# Reshaping a minibinder for a dinitrogenase iron-molybdenum cofactor protein

The surface to be covered consists of two helices and an adjoining loop on a bacterial dinitrogenase iron-molybdenum cofactor protein. It mixes nonpolar, polar and charged side chains, and a 63-residue minibinder meets it with its first two helices and nearby loops. Every structure and outcome here is computed, with none measured in an experiment.

Target sequence: MKIAITSQGKEQNSQPDMSFGRAKWFIIYDEDTGRLEAIENAQNVQTAHGAGINAAQTVADLGAGVVLTGNVGPNAFRTLQAAGIRIVLFDKNRKTVEDVLQGWKTGDFSEATKATVKGHRV

Starting binder: SPDEDYMRGVMSAAEKSKNPDFQRALLKAFFHDPGVPVSIKRAFIAETSSPKVRAISKKLLAE

Each mutant is built from, and compared with, the incumbent, meaning the best design so far. Replacements are always in the binder.

## 1. Asp5Tyr

Problem: What does the aromatic replacement Asp5Tyr do early in helix 1?

Solution: Predicted binding is stronger, and the mutant becomes the incumbent. Aspartate hydrogen-bonds to target His49, whereas tyrosine rests against it. Binder Ser12 also gains a hydrogen bond to target Asn54, so the benefit may be partly indirect.

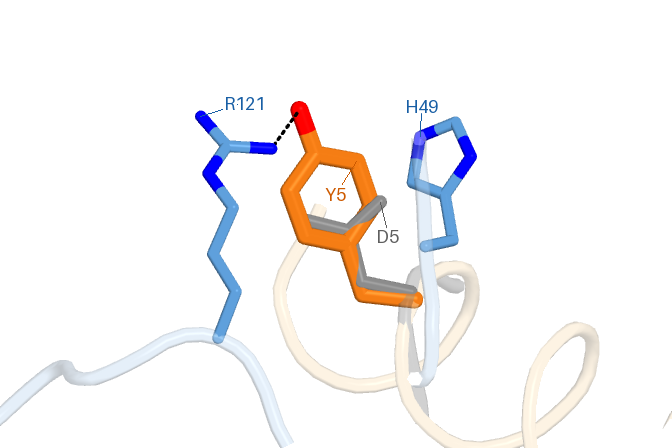
Asp5Tyr near target His49 and Arg121, with the old side chain gray, the new one orange and target residues blue. Each close-up shows one of several predicted models, with close polar atoms joined by dashes; the text goes by what most predictions agree on, which may be fewer bonds.

## 2. Gly9Asn

Problem: How does helix 1 respond when Gly9Asn adds an amide side chain?

Solution: The mutant ranks far lower. Glycine only grazes target Gly50, Ile53 and Asn54. Asparagine settles against Gly50, but binder Arg8, Ser12 and Ala13 lose their respective contacts with target His49, Asn54 and Ile53, apparently a poor exchange.

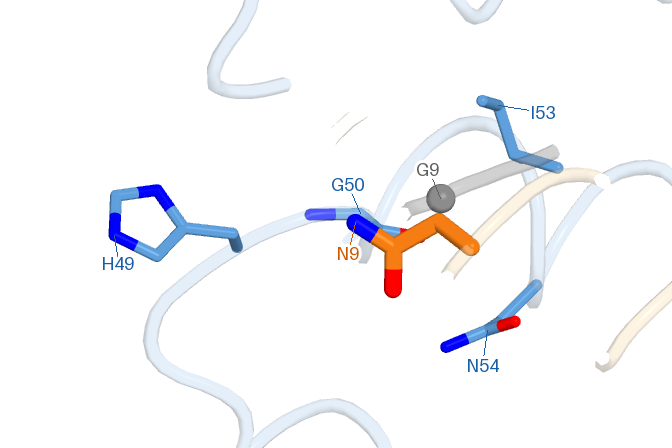
Gly9Asn with target His49, Gly50, Ile53 and Asn54.

## 3. Lys18Gln

Problem: Lys18Gln removes a positive charge from the loop after helix 1. What follows?

Solution: Predicted affinity is about the same, and the incumbent stays. Both residues hydrogen-bond to target Asp61 through the backbone, which probably explains why the side chain matters little.

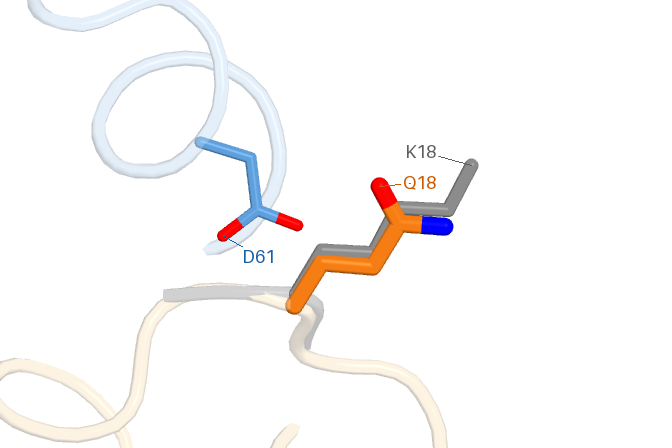
Lys18Gln beside target Asp61.

## 4. Ala25Thr

Problem: What happens when Ala25Thr puts a branched, polar residue in helix 2?

Solution: The modelled interface deteriorates sharply. Alanine skims target Ala82 and Ala83, while threonine presses on Ala82. Although binder Asn19 gains a hydrogen bond to target Asp61, helix 1 loses contacts with target Ile53, Asn54 and Gln57. The added bulk may disturb how the helices sit.

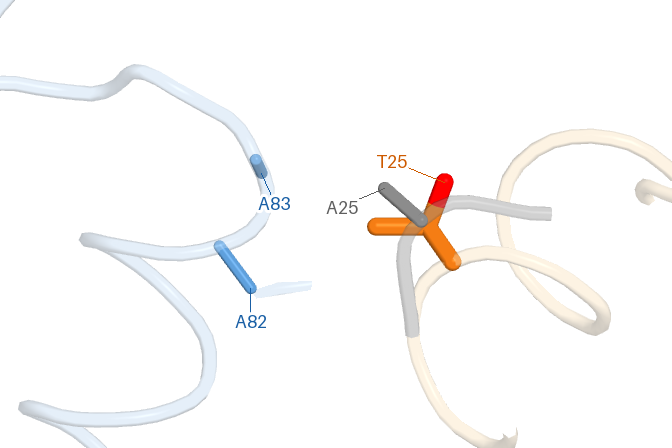
Ala25Thr with target Ala82 and Ala83.

## 5. Leu26Tyr

Problem: How does Leu26Tyr, an aliphatic-to-aromatic replacement in helix 2, fare?

Solution: It is computed to be highly unfavorable. Leucine lies against target Ile53, but the mutant cannot be placed reliably on the target. A rigid, hydroxyl-tipped ring may fit this nonpolar spot poorly, though no dependable contacts confirm that.

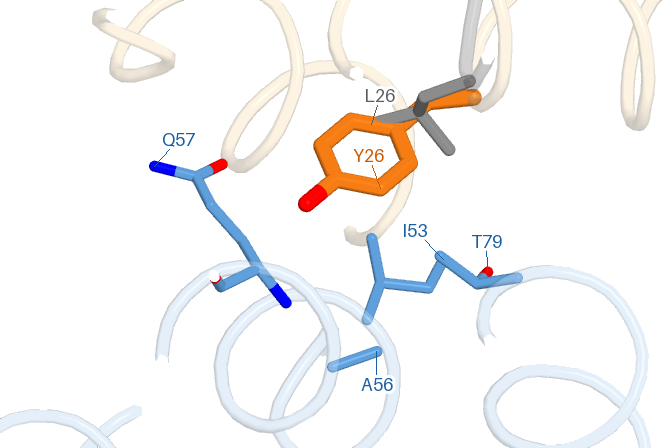
Leu26Tyr with target Ile53, Ala56, Gln57 and Thr79.

## 6. Tyr5Asp and Gly9Asp

Problem: Tyr5Asp restores the original acid in helix 1, and Gly9Asp adds another a turn away. Where does the pair rank?

Solution: It ranks higher and becomes the incumbent. Asp5 touches target His49, as tyrosine did. Asp9 nestles against target His49 and Gly50, hydrogen-bonding to the histidine and to the glycine backbone. The binder shifts, bringing its Ala25 onto target Ala82 and Ala83 and its Tyr6 away from target Arg78.

Only Gly9Asp now separates this design from the start, so it accounts for the predicted gain over that sequence. A carboxylate seems to suit the target loop's hydrogen-bond donors in a way that asparagine, tried alongside Tyr5, does not.

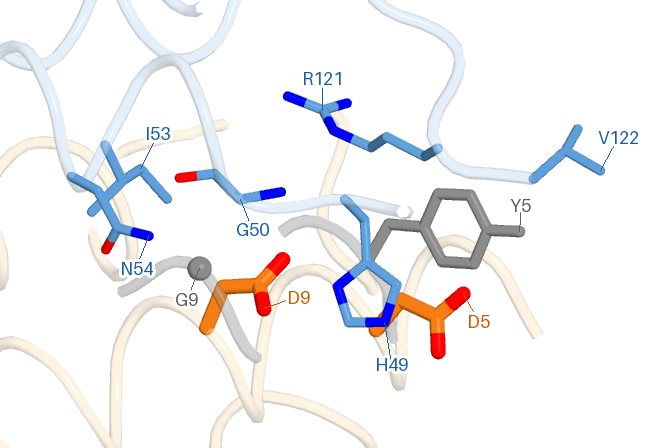
Tyr5Asp and Gly9Asp with target residues including His49, Gly50, Ile53 and Asn54.

## 7. Ala29Pro

Problem: What is the effect of Ala29Pro, farther along helix 2?

Solution: Predicted binding is much weaker. Alanine leans on target Arg78, whereas proline finds no lasting partner, and binder Asp33 loses its salt bridge to that arginine. Proline lacks a backbone amide hydrogen and may distort the helix.

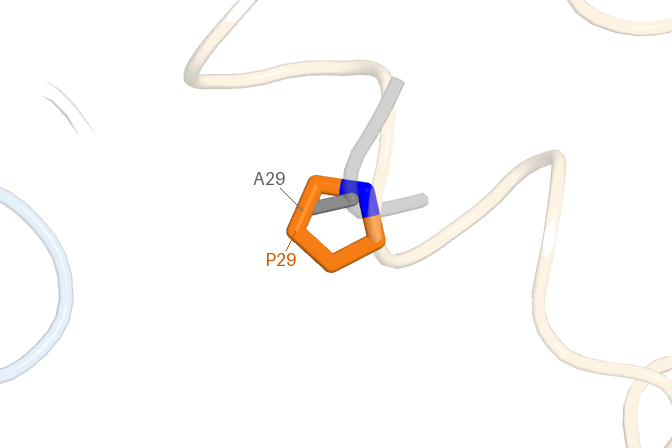
Ala29Pro, with the old binder superimposed on the new pose.

## 8. Ala29Leu

Problem: And what if the same position takes Ala29Leu?

Solution: The modelled interface improves greatly, making this the incumbent. Leucine reaches both Arg78 and Ala82 of the target, plausibly burying nonpolar surface on the arginine's stem and the alanine's methyl group. Binder Ala13 gains contact with target Gln57, and the hydrogen bonds to target Asp61 rearrange to include binder Ser17 and Lys18. Those distant gains also accompany proline, so leucine's own packing is the likelier cause.

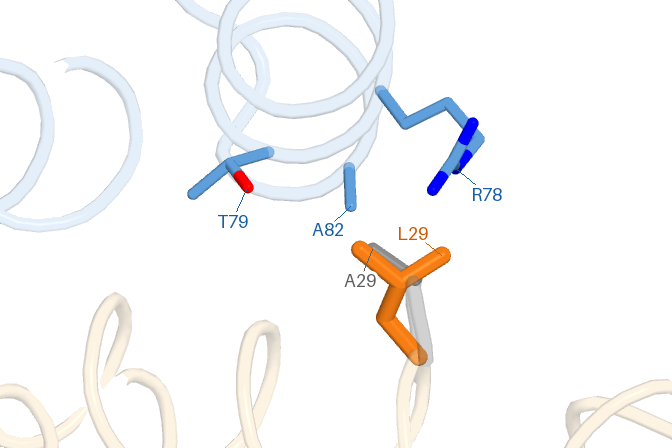
Ala29Leu with target Arg78, Thr79 and Ala82.

## 9. Tyr6Lys and Asp9Glu

Problem: In helix 1, Tyr6Lys adds a positive charge while Asp9Glu lengthens an acid. What results?

Solution: Predicted affinity is lower. Tyrosine's contact with target Ile53 gives way to a lysine near the like-charged target Arg78. Glutamate keeps the hydrogen bond to the backbone of target Gly50 and reaches Ile53, but lets go of His49. Either replacement could be responsible.

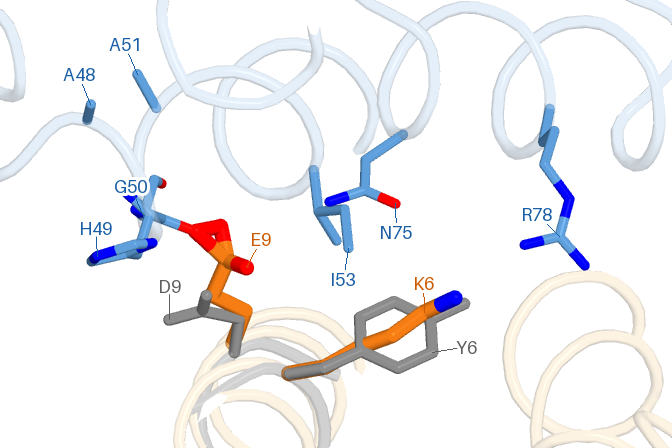
Tyr6Lys and Asp9Glu with target residues including His49, Gly50, Ile53 and Arg78.

## 10. Asp9His

Problem: How does an imidazole ring compare with a carboxylate in the helix 1 mutant Asp9His?

Solution: The replacement is computed to be unfavorable. Histidine still touches target Gly50 but lacks aspartate's hydrogen bonds to the loop, and binder Asp5 parts from target His49. Merely filling this space appears insufficient.

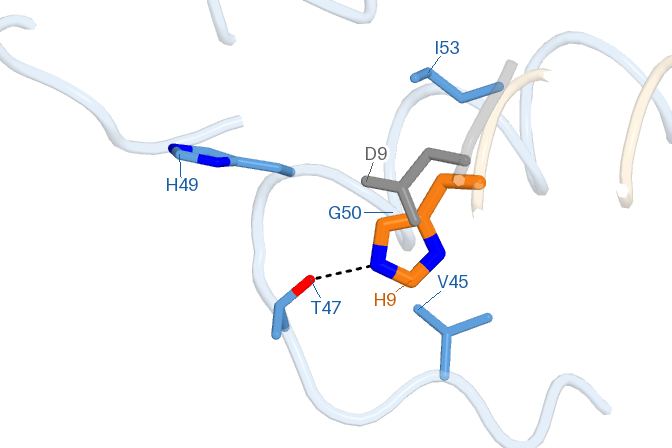
Asp9His with target Val45, Thr47, His49, Gly50 and Ile53.

## 11. Ser17Ala

Problem: What comes of Ser17Ala, which removes a hydroxyl from the binder's loop?

Solution: The ranking hardly moves, and serine is retained. The hydrogen bond to target Asp61 disappears, leaving alanine in only faint contact. Binder Lys18 takes over from Asn19 in resting on Asp61. That may compensate, or the bond may be worth little.

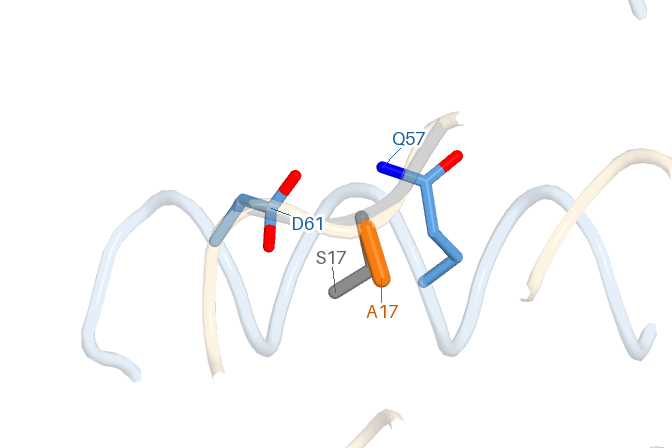
Ser17Ala near target Gln57 and Asp61.

## 12. Asn19Leu

Problem: How does the same loop take the nonpolar replacement Asn19Leu?

Solution: The modelled interface deteriorates. Leucine stays against target Ala60 and Asp61 but loses asparagine's hydrogen bonds to them, and binder Ser17 also releases Asp61. A hydrocarbon side chain may be less suited to holding the loop at this polar edge.

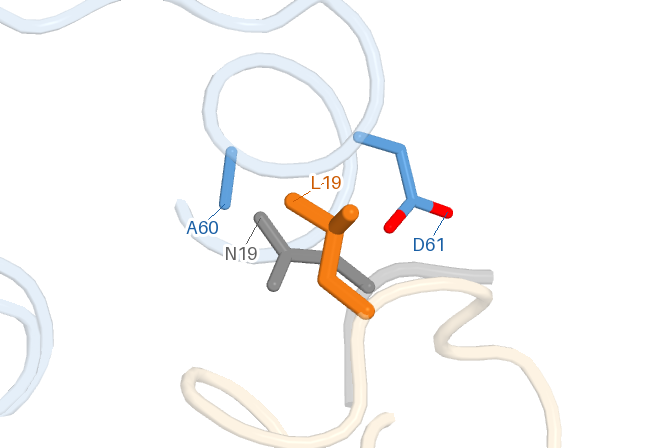
Asn19Leu with target Ala60 and Asp61.

## 13. Phe22Glu

Problem: Phe22Glu trades a ring for an acid in helix 2. How does the mutant compare?

Solution: Its predicted affinity is far lower. Phenylalanine spans the target helices, touching Ala56, Gln57, Ala60, Thr79 and Ala83. Glutamate makes a backbone hydrogen bond to Gln57 but brings negative charge near target Asp61. The binder moves, and its Asp5 and Asp9 leave target His49. Lost nonpolar burial and repulsion probably both contribute.

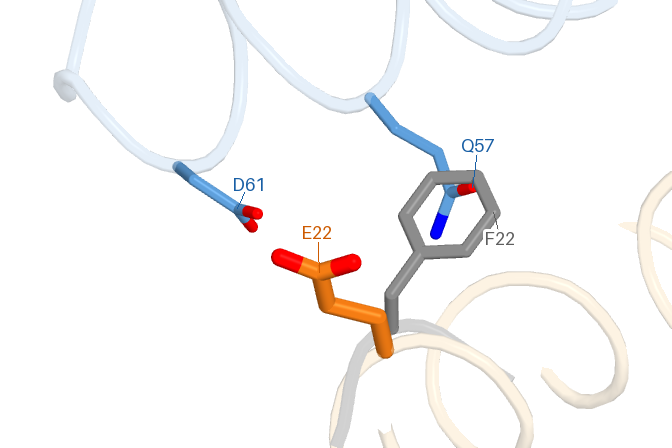
Phe22Glu near target Gln57 and Asp61, with the old binder superimposed on the new pose.

## 14. Tyr6Phe and Lys16Phe

Problem: What do Tyr6Phe and Lys16Phe do toward opposite ends of helix 1?

Solution: Together they rank far lower. Position 6 still meets target Ile53, position 16 still only brushes target Gln57 and Asp61, and binder Asp33 gains a salt bridge to target Arg78. The contacts do not explain the drop, and neither replacement can be singled out.

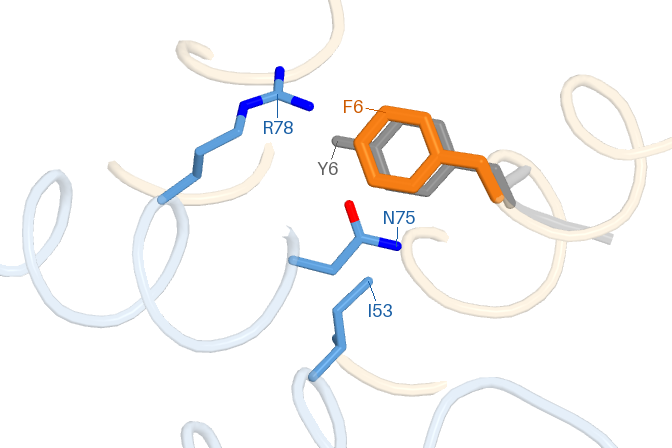
Tyr6Phe with target Ile53, Asn75 and Arg78.

## 15. Ala25Ile

Problem: How does Ala25Ile, a larger hydrophobic replacement in helix 2, perform?

Solution: Predicted binding is weaker, even though isoleucine adds target Ala82 to alanine's contact with Ala83. Like threonine, it branches next to the backbone, so crowding or a poorer fit to helical geometry may outweigh the added contact.

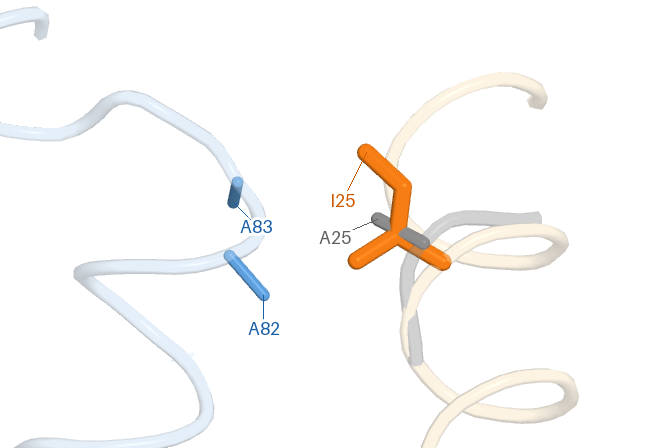
Ala25Ile with target Ala82 and Ala83.

## 16. Asp9Thr and Phe22Leu

Problem: What happens when Asp9Thr in helix 1 accompanies Phe22Leu in helix 2?

Solution: The pair is computed to be very unfavorable, and no trustworthy bound arrangement emerges. It removes both the carboxylate that engages target His49 and Gly50 and the ring that bridges the target helices. Their separate costs are unknown.

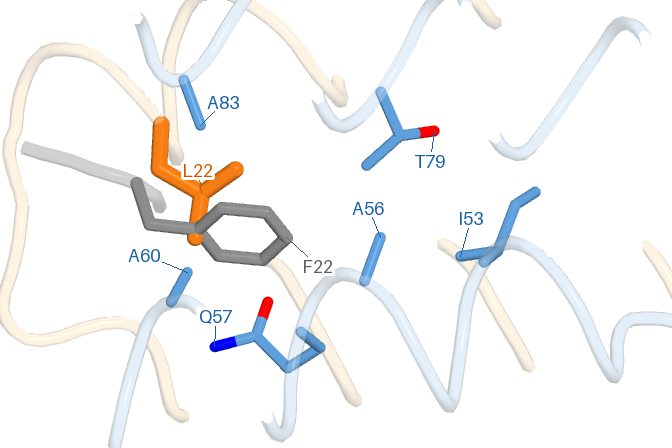
Phe22Leu with target Ile53, Ala56, Gln57, Ala60, Thr79 and Ala83.

## 17. Asn19Asp

Problem: Asn19Asp turns a loop amide into an acid. Where does that leave the design?

Solution: Predicted binding is essentially unchanged, so the incumbent stands. Aspartate keeps the backbone hydrogen bond to target Asp61 while losing contact with target Ala60, and binder Ser17 releases Asp61. Compared with leucine, this suggests that polarity or the backbone bond matters more than the bond to Ala60.

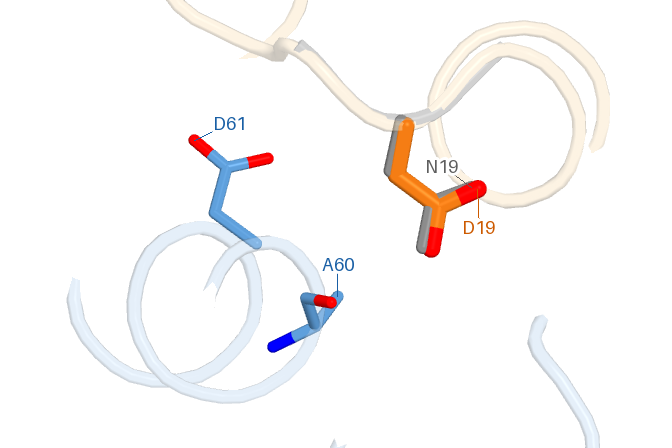
Asn19Asp with target Ala60 and Asp61.

## 18. Tyr6Glu and Ala13Val

Problem: What is the joint effect of acidic Tyr6Glu and bulkier Ala13Val in helix 1?

Solution: The modelled interface deteriorates severely. Glutamate gives up tyrosine's contact with target Ile53 and finds no stable substitute. Valine extends alanine's reach from target Gln57 to Ile53 and Asn54, yet binder Leu29 leaves target Ala82, and binder Ser17 and Asn19 lose contacts with target Asp61. The missing ring, the added bulk or both could be at fault.

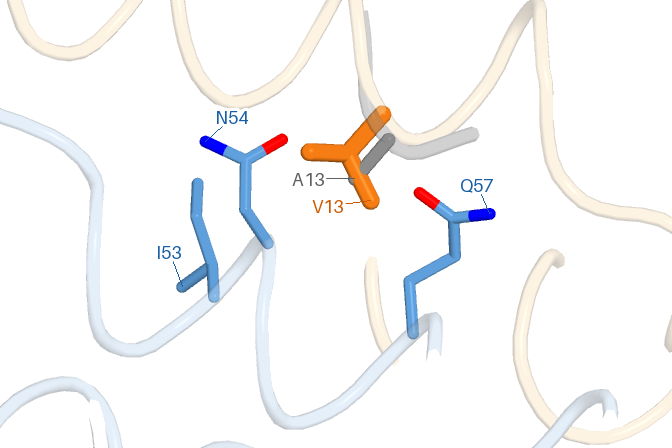
Ala13Val with target Ile53, Asn54 and Gln57.

## What the target wants

The best design is mutant 8, which carries Gly9Asp and Ala29Leu. It ranks far higher than the start, and its interface is predicted with confidence.

Final binder: SPDEDYMRDVMSAAEKSKNPDFQRALLKLFFHDPGVPVSIKRAFIAETSSPKVRAISKKLLAE

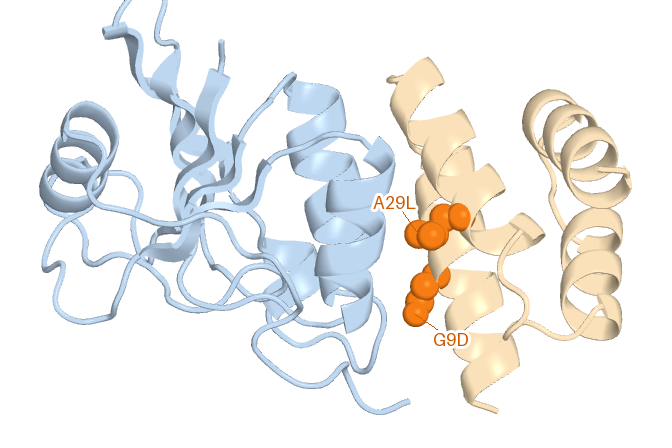
The final complex, with the target pale blue, the binder pale orange and side chains that differ from the start as orange spheres.

The predictions favor a polar anchor beside a hydrophobic face. The anchor is binder Asp9, whose short carboxylate hydrogen-bonds to the target loop at His49 and Gly50. On helix 2, they favor aromatic Phe22 across the target helices, aliphatic Leu26 against target Ile53, Leu29 over target Arg78 and Ala82, and a small alanine at position 25. Binder Tyr6 seems worth keeping, although it is only ever replaced in pairs.

Near target Asp61, the models are more permissive, accepting binder Ala17, Gln18 or Asp19 but preferring a polar residue to leucine at 19. They disfavor asparagine or histidine at 9, an acid at 22, branched residues at 25, tyrosine at 26 and proline at 29.